# A GntR-family regulator and an antibody Fv: worked questions on the interface

The target is a GntR family transcriptional regulator from Gammaproteobacteria.

Target sequence: MTLKTKLELARVKMIRYRILKVLDAGRPYPVGDGLLVEVLVDADLNVTQHEIRKALQYLADKGYLALSQPDSAAHWEARLLPQGVDYLENPSHDDPGITRPVEL

Starting binder, heavy and light variable domains, each numbered sequentially along its own chain: VH: QVQLVQSGAEVKKPGSSVKVSCKASGGTSKLYLISWVRQAPGQGLEWMGWIVPVFDMTNYAQKFQGRVIITADESSNTAYMELNSLKSEDTAVYYCAKWSLRFWWKGVRITYSNINIWGQGTMVTVSS VL: DIVLTQTPLSLPVSLGDQASISCRSSQSVVDSDGDTYLHWYLQKPGQSPKLLIYKASNRASGVPDRFSGSGSGTDFTLKISRVEAEDLGVYFCSQFDLDLPRTFGAGTKLELK

Backbone model:
């Protein structure tokens, strides 16, 4: 696996982690995909709405969050589920699809 | 204006280790690559390895694999290169150089608008 | 690893001369997007290297237009239309891509006759 491919994969996994962190900060309320884009753009990840929605679907499929589209409008909302909370509260829990950043 | 400031010159005995620091100032991007390159007196440039600090990802030149450790401390914007089991042929000026990266929606690319920046160099002399 | 071979290794000139330096790579340095990751540096005595030309032909900021780069695939050339005293030093070609180990040519010393 090339360095470029490793970096692209690491970015995808980091997006997933940061989505969970934003949803955790917003509990118990859902968070819209627009706010997720704004937060992650500020972190040099340069994400698009499409990438956020792909990550949201991945995390929903793994049971970490619930997705909804509450008003026939073309926006998404996500709410952290107990499995997502448990993942975040147990830093030793390793999920190969999610990358925890190095923190100080 | 981005600057890379390296630690001072060192004189070492064979068999010992050296750790050179490279502190970045002036930049705001967290997505970059720090490359380490050395130059023996009167000779050309030799790449040693690089690190992408935000992901703690490293890549080492085969010649230095097992002897070099490249690390970074994002909180201080400082990268480090440690070279172990020093020999007289390790006498050289050691440079750090920074390349900025940007995620494009289809992948990662080098950005040339912030140019390749080099530190001032650190002379490491290995003699008995 | 990609081997970069520079010629000549020493280039004596008079001020005002045209200078031409060659770099040949052991394999193509053009990626699938058509970008060329071959770059040129100048190292003046006692200084760190400085980028002159990136992606074969693009001048870095602040580099005079008397410097030009050309070539494709495996054969690259750096030209100086009229050499000035500040241009003396050692010129390196280098390849840099995220997927390959970084390599450098051996250098070409541009010096007065």
């Amino acid at each position: 696996m090339t360095l470029k491919t490793k970096l692209e994969l690491a970015r995808v996994k980091m997006i997933r982690y940061r989505i969970l962190k934003v949803l955790d900060a917003g509990r118990p309320y859902p968070v819209g995909d627009g706010l997720l884009v704004e937060v992650l753009v500020d972190a040099d990840l340069n994400v698009t709405q499409h990438e956020i929605r792909k990550a949201l679907q991945y995390l929903a499929d793994k049971g970490y969050l619930a997705l909804s589209q509450p008003d026939s409008a073309a926006h998404w909302e996500a709410r952290l589920l107990p499995q997502g909370v448990d993942y975040l509260e147990n830093p030793s829990h390793d999920d190969p699809g999610i990358t925890r950043p190095v923190e100080l | 204006q981005v600057q890379l400031v390296q630690s001072g010159a060192e004189v070492k005995k064979p068999g010992s280790s050296v750790k050179v620091s490279c502190k970045a100032s002036g930049g705001t991007s967290k997505l970059y690559l720090i490359s380490w390159v050395r130059q023996a007196p009167g000779q050309g440039l030799e790449w040693m390895g690089w690190i992408v600090p935000v992901f703690d990802m490293t890549n080492y030149a085969q010649k230095f694999q097992g002897r070099v450790i490249i690390t970074a401390d994002e909180s201080s914007n400082t990268a480090y290169m440690e070279l172990n089991s020093l020999k007289s042929e390790d006498t050289a000026v050691y440079y750090c150089a920074k390349w900025s990266l940007r995620f494009w929606w289809k992948g990662v690319r080098i950005t040339y608008s912030n140019i390749n920046i080099w530190g001032q160099g650190t002379m490491v002399t290995v003699s008995s | 690893d990609i081997v970069l071979t520079q010629t000549p290794l020493s280039l004596p000139v008079s001020l005002g001369d045209q200078a031409s330096i060659s770099c040949r790579s052991s394999q193509s340095v053009v990626d699938s997007d058509g970008d060329t990751y071959l770059h040129w540096y100048l190292q003046k005595p006692g200084q760190s290297p400085k980028l002159l030309i990136y992606k074969a032909s693009n001048r870095a900021s602040g580099v005079p237009d008397r410097f030009s780069g050309s070539g494709s695939g495996t054969d690259f050339t750096l030209k100086i239309s009229r050499v000035e005293a500040e241009d003396l030093g050692v010129y390196f070609c280098s390849q840099f891509d995220l997927d390959l180990p970084r390599t450098f040519g051996a250098g070409t010393k541009l010096e007065l006759k």

Every structure here, and every gain, loss or tie, is a computational estimate rather than a measurement.

## CDR-H1, CDR-H2 and the end of CDR-H3

Q: Trial 1 makes three edits to the starting design: heavy K30→Y, L31→N and F55→W. K30 (CDR-H1) has a backbone H-bond to target D44, L31 beside it grazes D44, and F55 (CDR-H2) packs against target L7, A10 and M14. Evaluate the set: better binder, worse binder, or equivalent?

A: Worse binder, by a large predicted margin, so the starting design remains the running best. The model no longer settles on a trustworthy pose, and no new contacts can be read for Y30, N31 or W55. With three edits made at once, the loss cannot be pinned on any one of them.

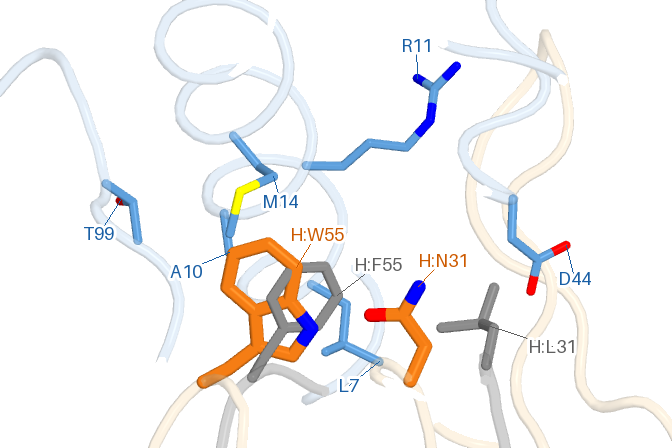
Heavy F55→W and L31→N in close-up, with the old side chains gray, the new ones orange and target residues L7, A10, R11, M14, D44 and T99 blue. The close-ups each come from a single predicted structure, whose polar contacts are dashed; the discussion ignores those that don't recur across predictions.

Q: Trial 2 edits heavy S113→N, late in CDR-H3, where S113 has no steady contact with the target. Is this expected to be affinity-enhancing or affinity-reducing?

A: Expected to be neither; the two designs are predicted to bind about equally, and the running best stays. N113 has no steady target contact either. One polar side chain replaces another away from the target, which probably leaves little to change.

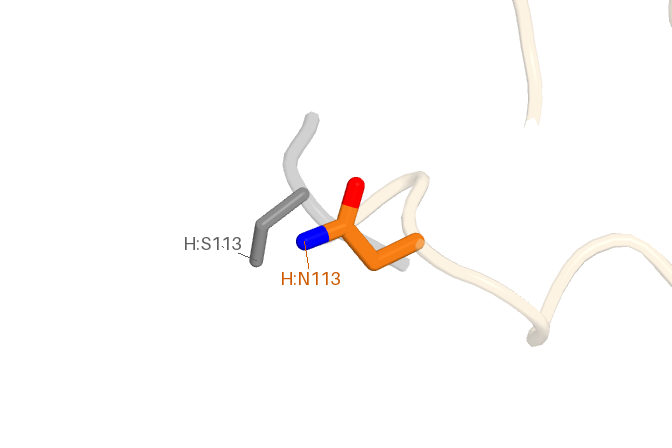
Heavy S113→N in close-up, with no target residue near enough to be drawn.

Q: Trial 3 edits heavy L31→T alone. L31 only grazes target D44. Evaluate how this affects the binder compared with the running best.

A: It probably matches the reference, which is kept. T31 makes similarly light contact with target D44 and L45, while light D99 loses its packing on target T2. L31 contributes so little contact that a smaller side chain probably gives up little.

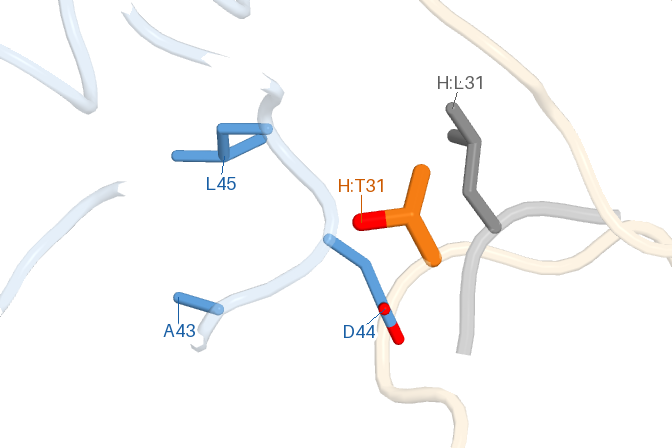
Heavy L31→T in close-up, with target residues A43, D44 and L45.

Q: Trial 4 edits heavy F55→L alone. F55 lies against the target helix, on L7, A10 and M14. Relative to the running best, would this be expected to raise or lower binding to the target?

A: Lower it, most likely, so the edit is dropped. The predicted pose is too uncertain to show what L55 touches. Leucine is still greasy but has no aromatic ring, so the flat ring of F55 is probably part of what this spot needs.

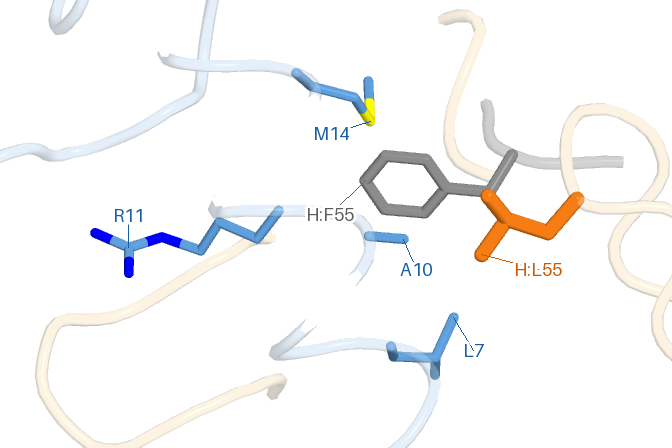
Heavy F55→L in close-up, with target residues L7, A10, R11 and M14.

Q: Trial 5 edits heavy L31→P. As before, L31 has only a light touch on target D44. Better binder, worse binder, or equivalent?

A: Worse binder, by prediction, and the running best is unchanged. Again the pose cannot be trusted, so P31 has no contacts to report. Threonine is tolerated here, so the lost leucine contact is an unlikely cause; proline's rigid backbone is a likelier one.

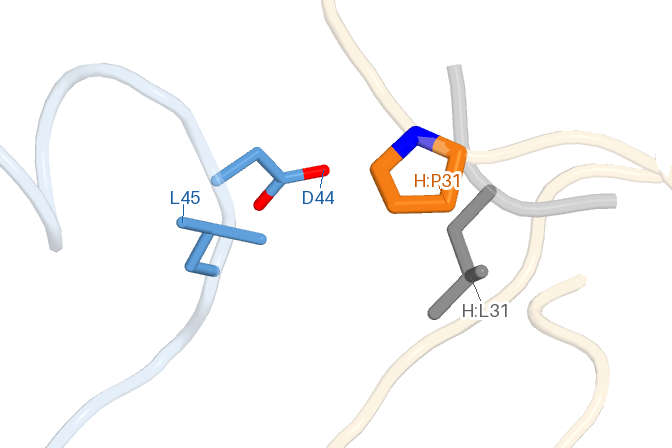
Heavy L31→P in close-up, with target residues D44 and L45.

## CDR-H1, CDR-H3 and CDR-L3 together

Q: Trial 6 combines heavy L31→Y, heavy N114→D and light L98→F. L31 grazes target D44, N114 (CDR-H3) has no steady target contact, and light L98 (CDR-L3) lightly touches target L3 and K4. Is the set expected to be affinity-enhancing or affinity-reducing?

A: Expected to be enhancing, and this design becomes the running best. Y31 now packs on target L45 and light F98 on target K4 and L7, while D114 still has no steady contact. There are costs: heavy V108 loses its packing on L7 and its backbone H-bond to E8, and heavy K30 comes near the like-charged R18. The two larger aromatic side chains probably help by covering more of the target, but the trial cannot divide the credit.

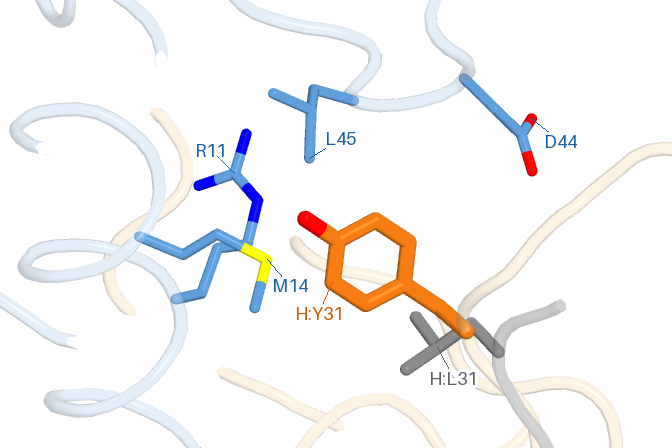
Heavy L31→Y in close-up, with target residues R11, M14, D44 and L45.

## Along CDR-H3

Q: Trial 7 edits heavy F103→Y. In the running best, F103 packs on target R11. Evaluate how the edit affects this binder compared with that reference.

A: It probably outperforms the reference by a wide margin, and it is carried forward. Y103 still packs on R11, and its side chain gains an H-bond to the backbone of target L7. Elsewhere, heavy K30 pairs backbone to backbone with D44, packs on L45 and moves away from R18, while heavy Y31 gains an H-bond to R11. Tyrosine keeps the aromatic ring and adds a hydroxyl, which probably accounts for the new polar contact.

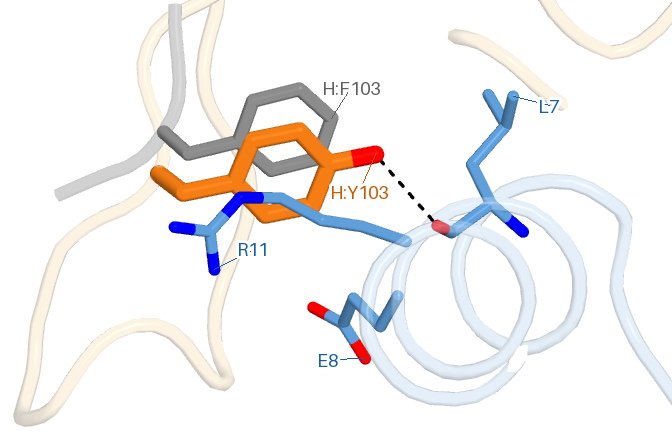
Heavy F103→Y in close-up, with target residues L7, E8 and R11.

Q: Trial 8 edits heavy I110→V. I110 packs on target K4, L7 and E8 and has a backbone H-bond to E8. Relative to the running best, would this be expected to raise or lower binding?

A: Raise it, most likely, and V110 joins the running best. The backbone H-bond to E8 stays, but V110 packs on E8 alone, and heavy V54 loses its packing on target M14. The contacts shrink while the prediction improves, so they do not explain this gain.

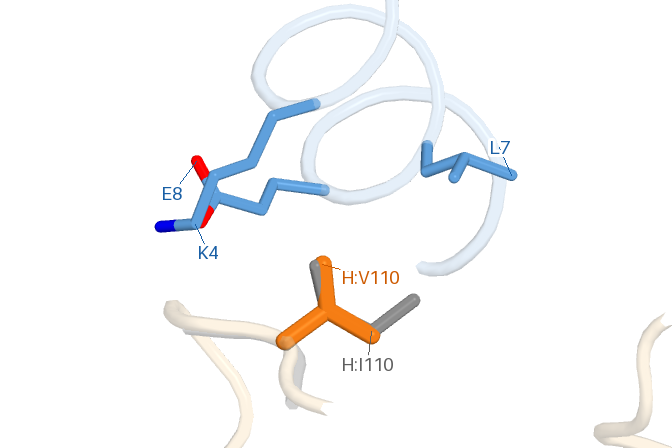
Heavy I110→V in close-up, with target residues K4, L7 and E8.

Q: Trial 9 edits heavy G107→N. G107 has a backbone H-bond to target R11. Better binder, worse binder, or equivalent?

A: Worse binder, and by a large predicted margin; G107 is kept. The N107 side chain finds an H-bond and packing on target E51, but the H-bond to R11 is gone and the whole pose shifts. Heavy S29 trades its H-bond with N46 for one with D44, and K30 loses its backbone pairing with D44 and sits near R18 again. Glycine is small and flexible, and any side chain here probably disturbs the loop.

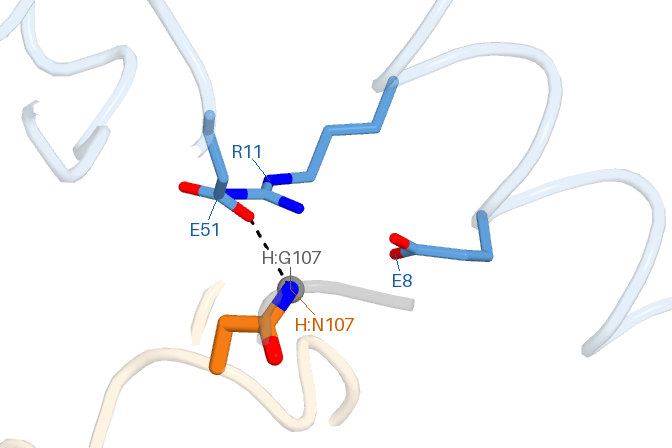
Heavy G107→N in close-up, with target residues E8, R11 and E51.

Q: Trial 10 edits heavy K106→T. K106 only grazes target H50 and E51. Is this expected to be affinity-enhancing or affinity-reducing?

A: Expected to be strongly reducing, so the running best stands. T106 grazes target N46 instead, and the pose shifts: S29 and K30 change partners as they do with N107, and heavy Y31 packs on D44. Losing a positive charge near the acidic E51 may contribute, but such light contacts do not explain so large a drop.

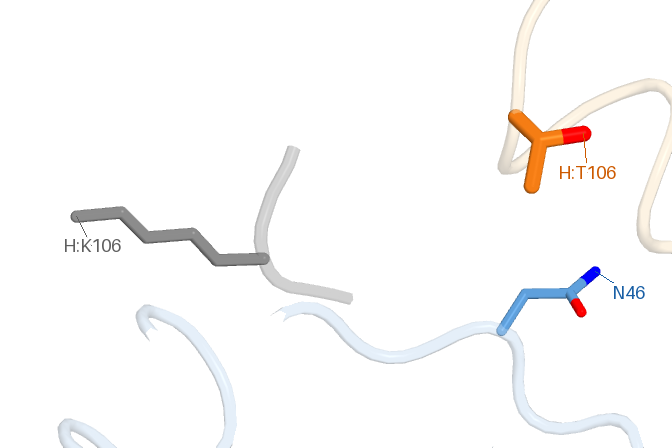
Heavy K106→T in close-up, the old binder laid onto the new pose, with target residue N46.

Q: Trial 11 edits heavy Y112→L. Y112 has no steady contact with the target. Evaluate how this compares with the running best.

A: It probably matches the reference, which is retained. L112 has no steady target contact either, so losing the ring and hydroxyl probably costs nothing at the interface.

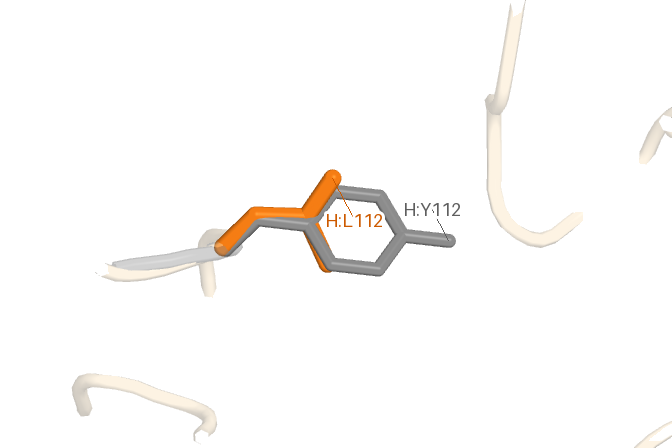
Heavy Y112→L in close-up, with no target residue near enough to be drawn.

## F55 in CDR-H2

Q: Trial 12 edits heavy F55→W, this time alone. In the running best, F55 packs on target L7, A10, R11 and M14. Would this be expected to raise or lower binding?

A: Lower it, most likely, and by a lot; F55 stays. The model gives no reliable pose, so W55's contacts are unknown. Tryptophan is aromatic too, but larger, and is probably too bulky for this spot.

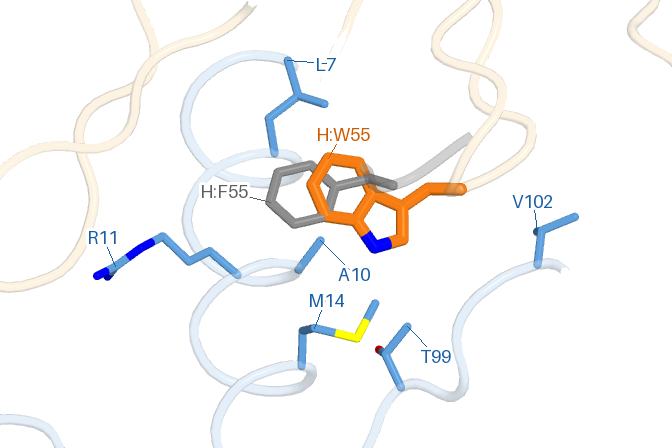
Heavy F55→W in close-up, with target residues L7, A10, R11, M14, T99 and V102.

Q: Trial 13 edits heavy F55→I, at the same four-residue contact on the helix. Better binder, worse binder, or equivalent?

A: Worse binder, again by a large predicted margin, and F55 is retained. I55 packs on target K6 and L7 only, and the pose shifts. New contacts appear, among them heavy R109 with target T5, but S29 loses its H-bond to N46 and K30 its contacts with D44. Isoleucine is smaller and has no ring, so it probably cannot cover the same stretch of helix.

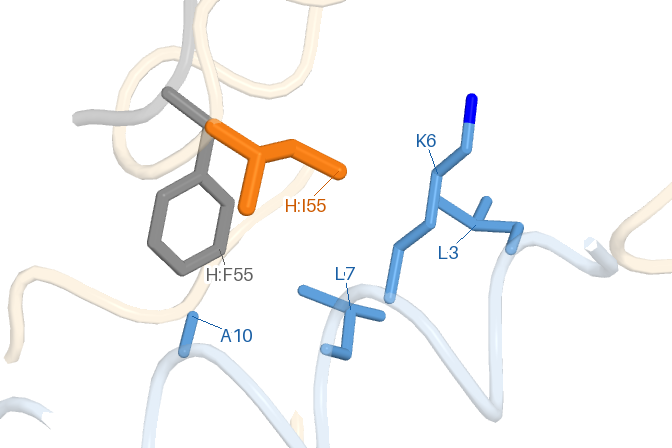
Heavy F55→I in close-up, the old binder laid onto the new pose, with target residues L3, K6, L7 and A10.

## CDR-L3 at the start of the target chain

Q: Trial 14 edits light D99→M. D99 packs on target T2 and L3, and its side chain H-bonds to the backbone of L3 and K4. Is this expected to be affinity-enhancing or affinity-reducing?

A: Expected to be reducing, and severely; D99 stays. M99 has no steady target contact, the pose shifts, and K30 again loses its backbone pairing with D44. Methionine has no charge and cannot replace aspartate's H-bonds, which probably explains much of the loss.

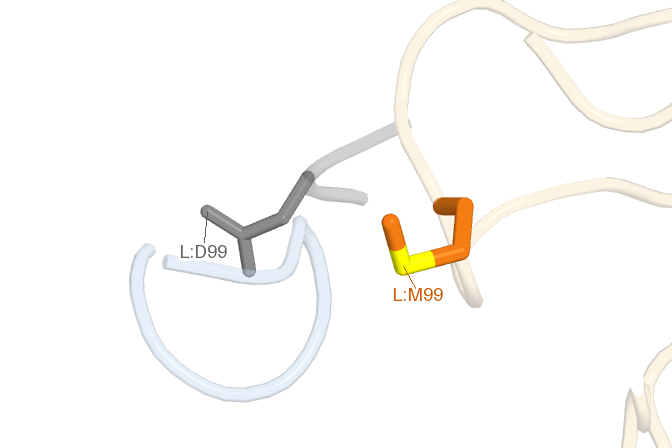
Light D99→M in close-up, the old binder laid onto the new pose, with no target residue near enough to be drawn.

## The complete interface

The overall best is the design from trial 8, predicted to be far better than the start. It carries heavy L31→Y, F103→Y, I110→V and N114→D, and light L98→F.

Final binder: VH: QVQLVQSGAEVKKPGSSVKVSCKASGGTSKYYLISWVRQAPGQGLEWMGWIVPVFDMTNYAQKFQGRVIITADESSNTAYMELNSLKSEDTAVYYCAKWSLRYWWKGVRVTYSDINIWGQGTMVTVSS VL: DIVLTQTPLSLPVSLGDQASISCRSSQSVVDSDGDTYLHWYLQKPGQSPKLLIYKASNRASGVPDRFSGSGSGTDFTLKISRVEAEDLGVYFCSQFDFDLPRTFGAGTKLELK

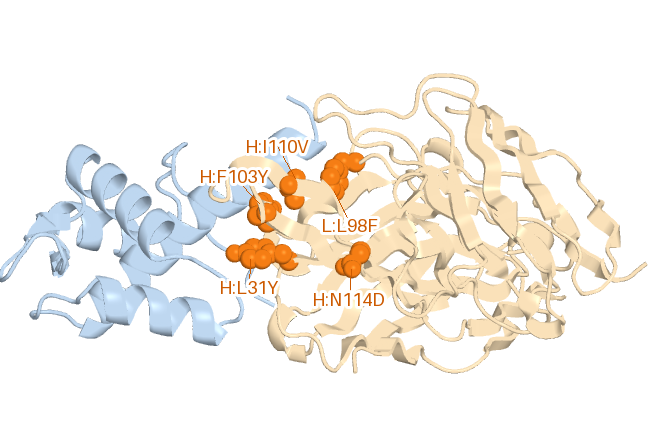
The whole final complex, target pale blue and binder pale orange, with the side chains that differ from the start as orange spheres.

## What this target wants from a binder

The predictions favor a phenylalanine at heavy 55, lying on the helix at L7, A10, R11 and M14. Leucine, isoleucine and tryptophan all lose there, so both the ring and its size seem to matter.

At heavy 103 they favor an aromatic ring with a hydroxyl, which packs on R11 and reaches the backbone of L7. Tyrosine at heavy 31 and phenylalanine at light 98 look useful against L45, K4 and L7, though they were only tried together. Threonine at 31 is neutral in the original design, and proline is best avoided.

Light 99 calls for an acidic side chain that can H-bond to the backbone of L3 and K4; a greasy one fails. In CDR-H3, the predictions favor keeping glycine at 107 and lysine at 106, and prefer valine to isoleucine at 110, though the contacts explain only the first of these at all well. Heavy 112 and 113, away from the target, tolerate the changes tried.

Several losing edits also disturb the contacts of S29 and K30 with the D44–N46 loop, so a new side chain should be judged by whether the whole pose holds, as well as by what it touches.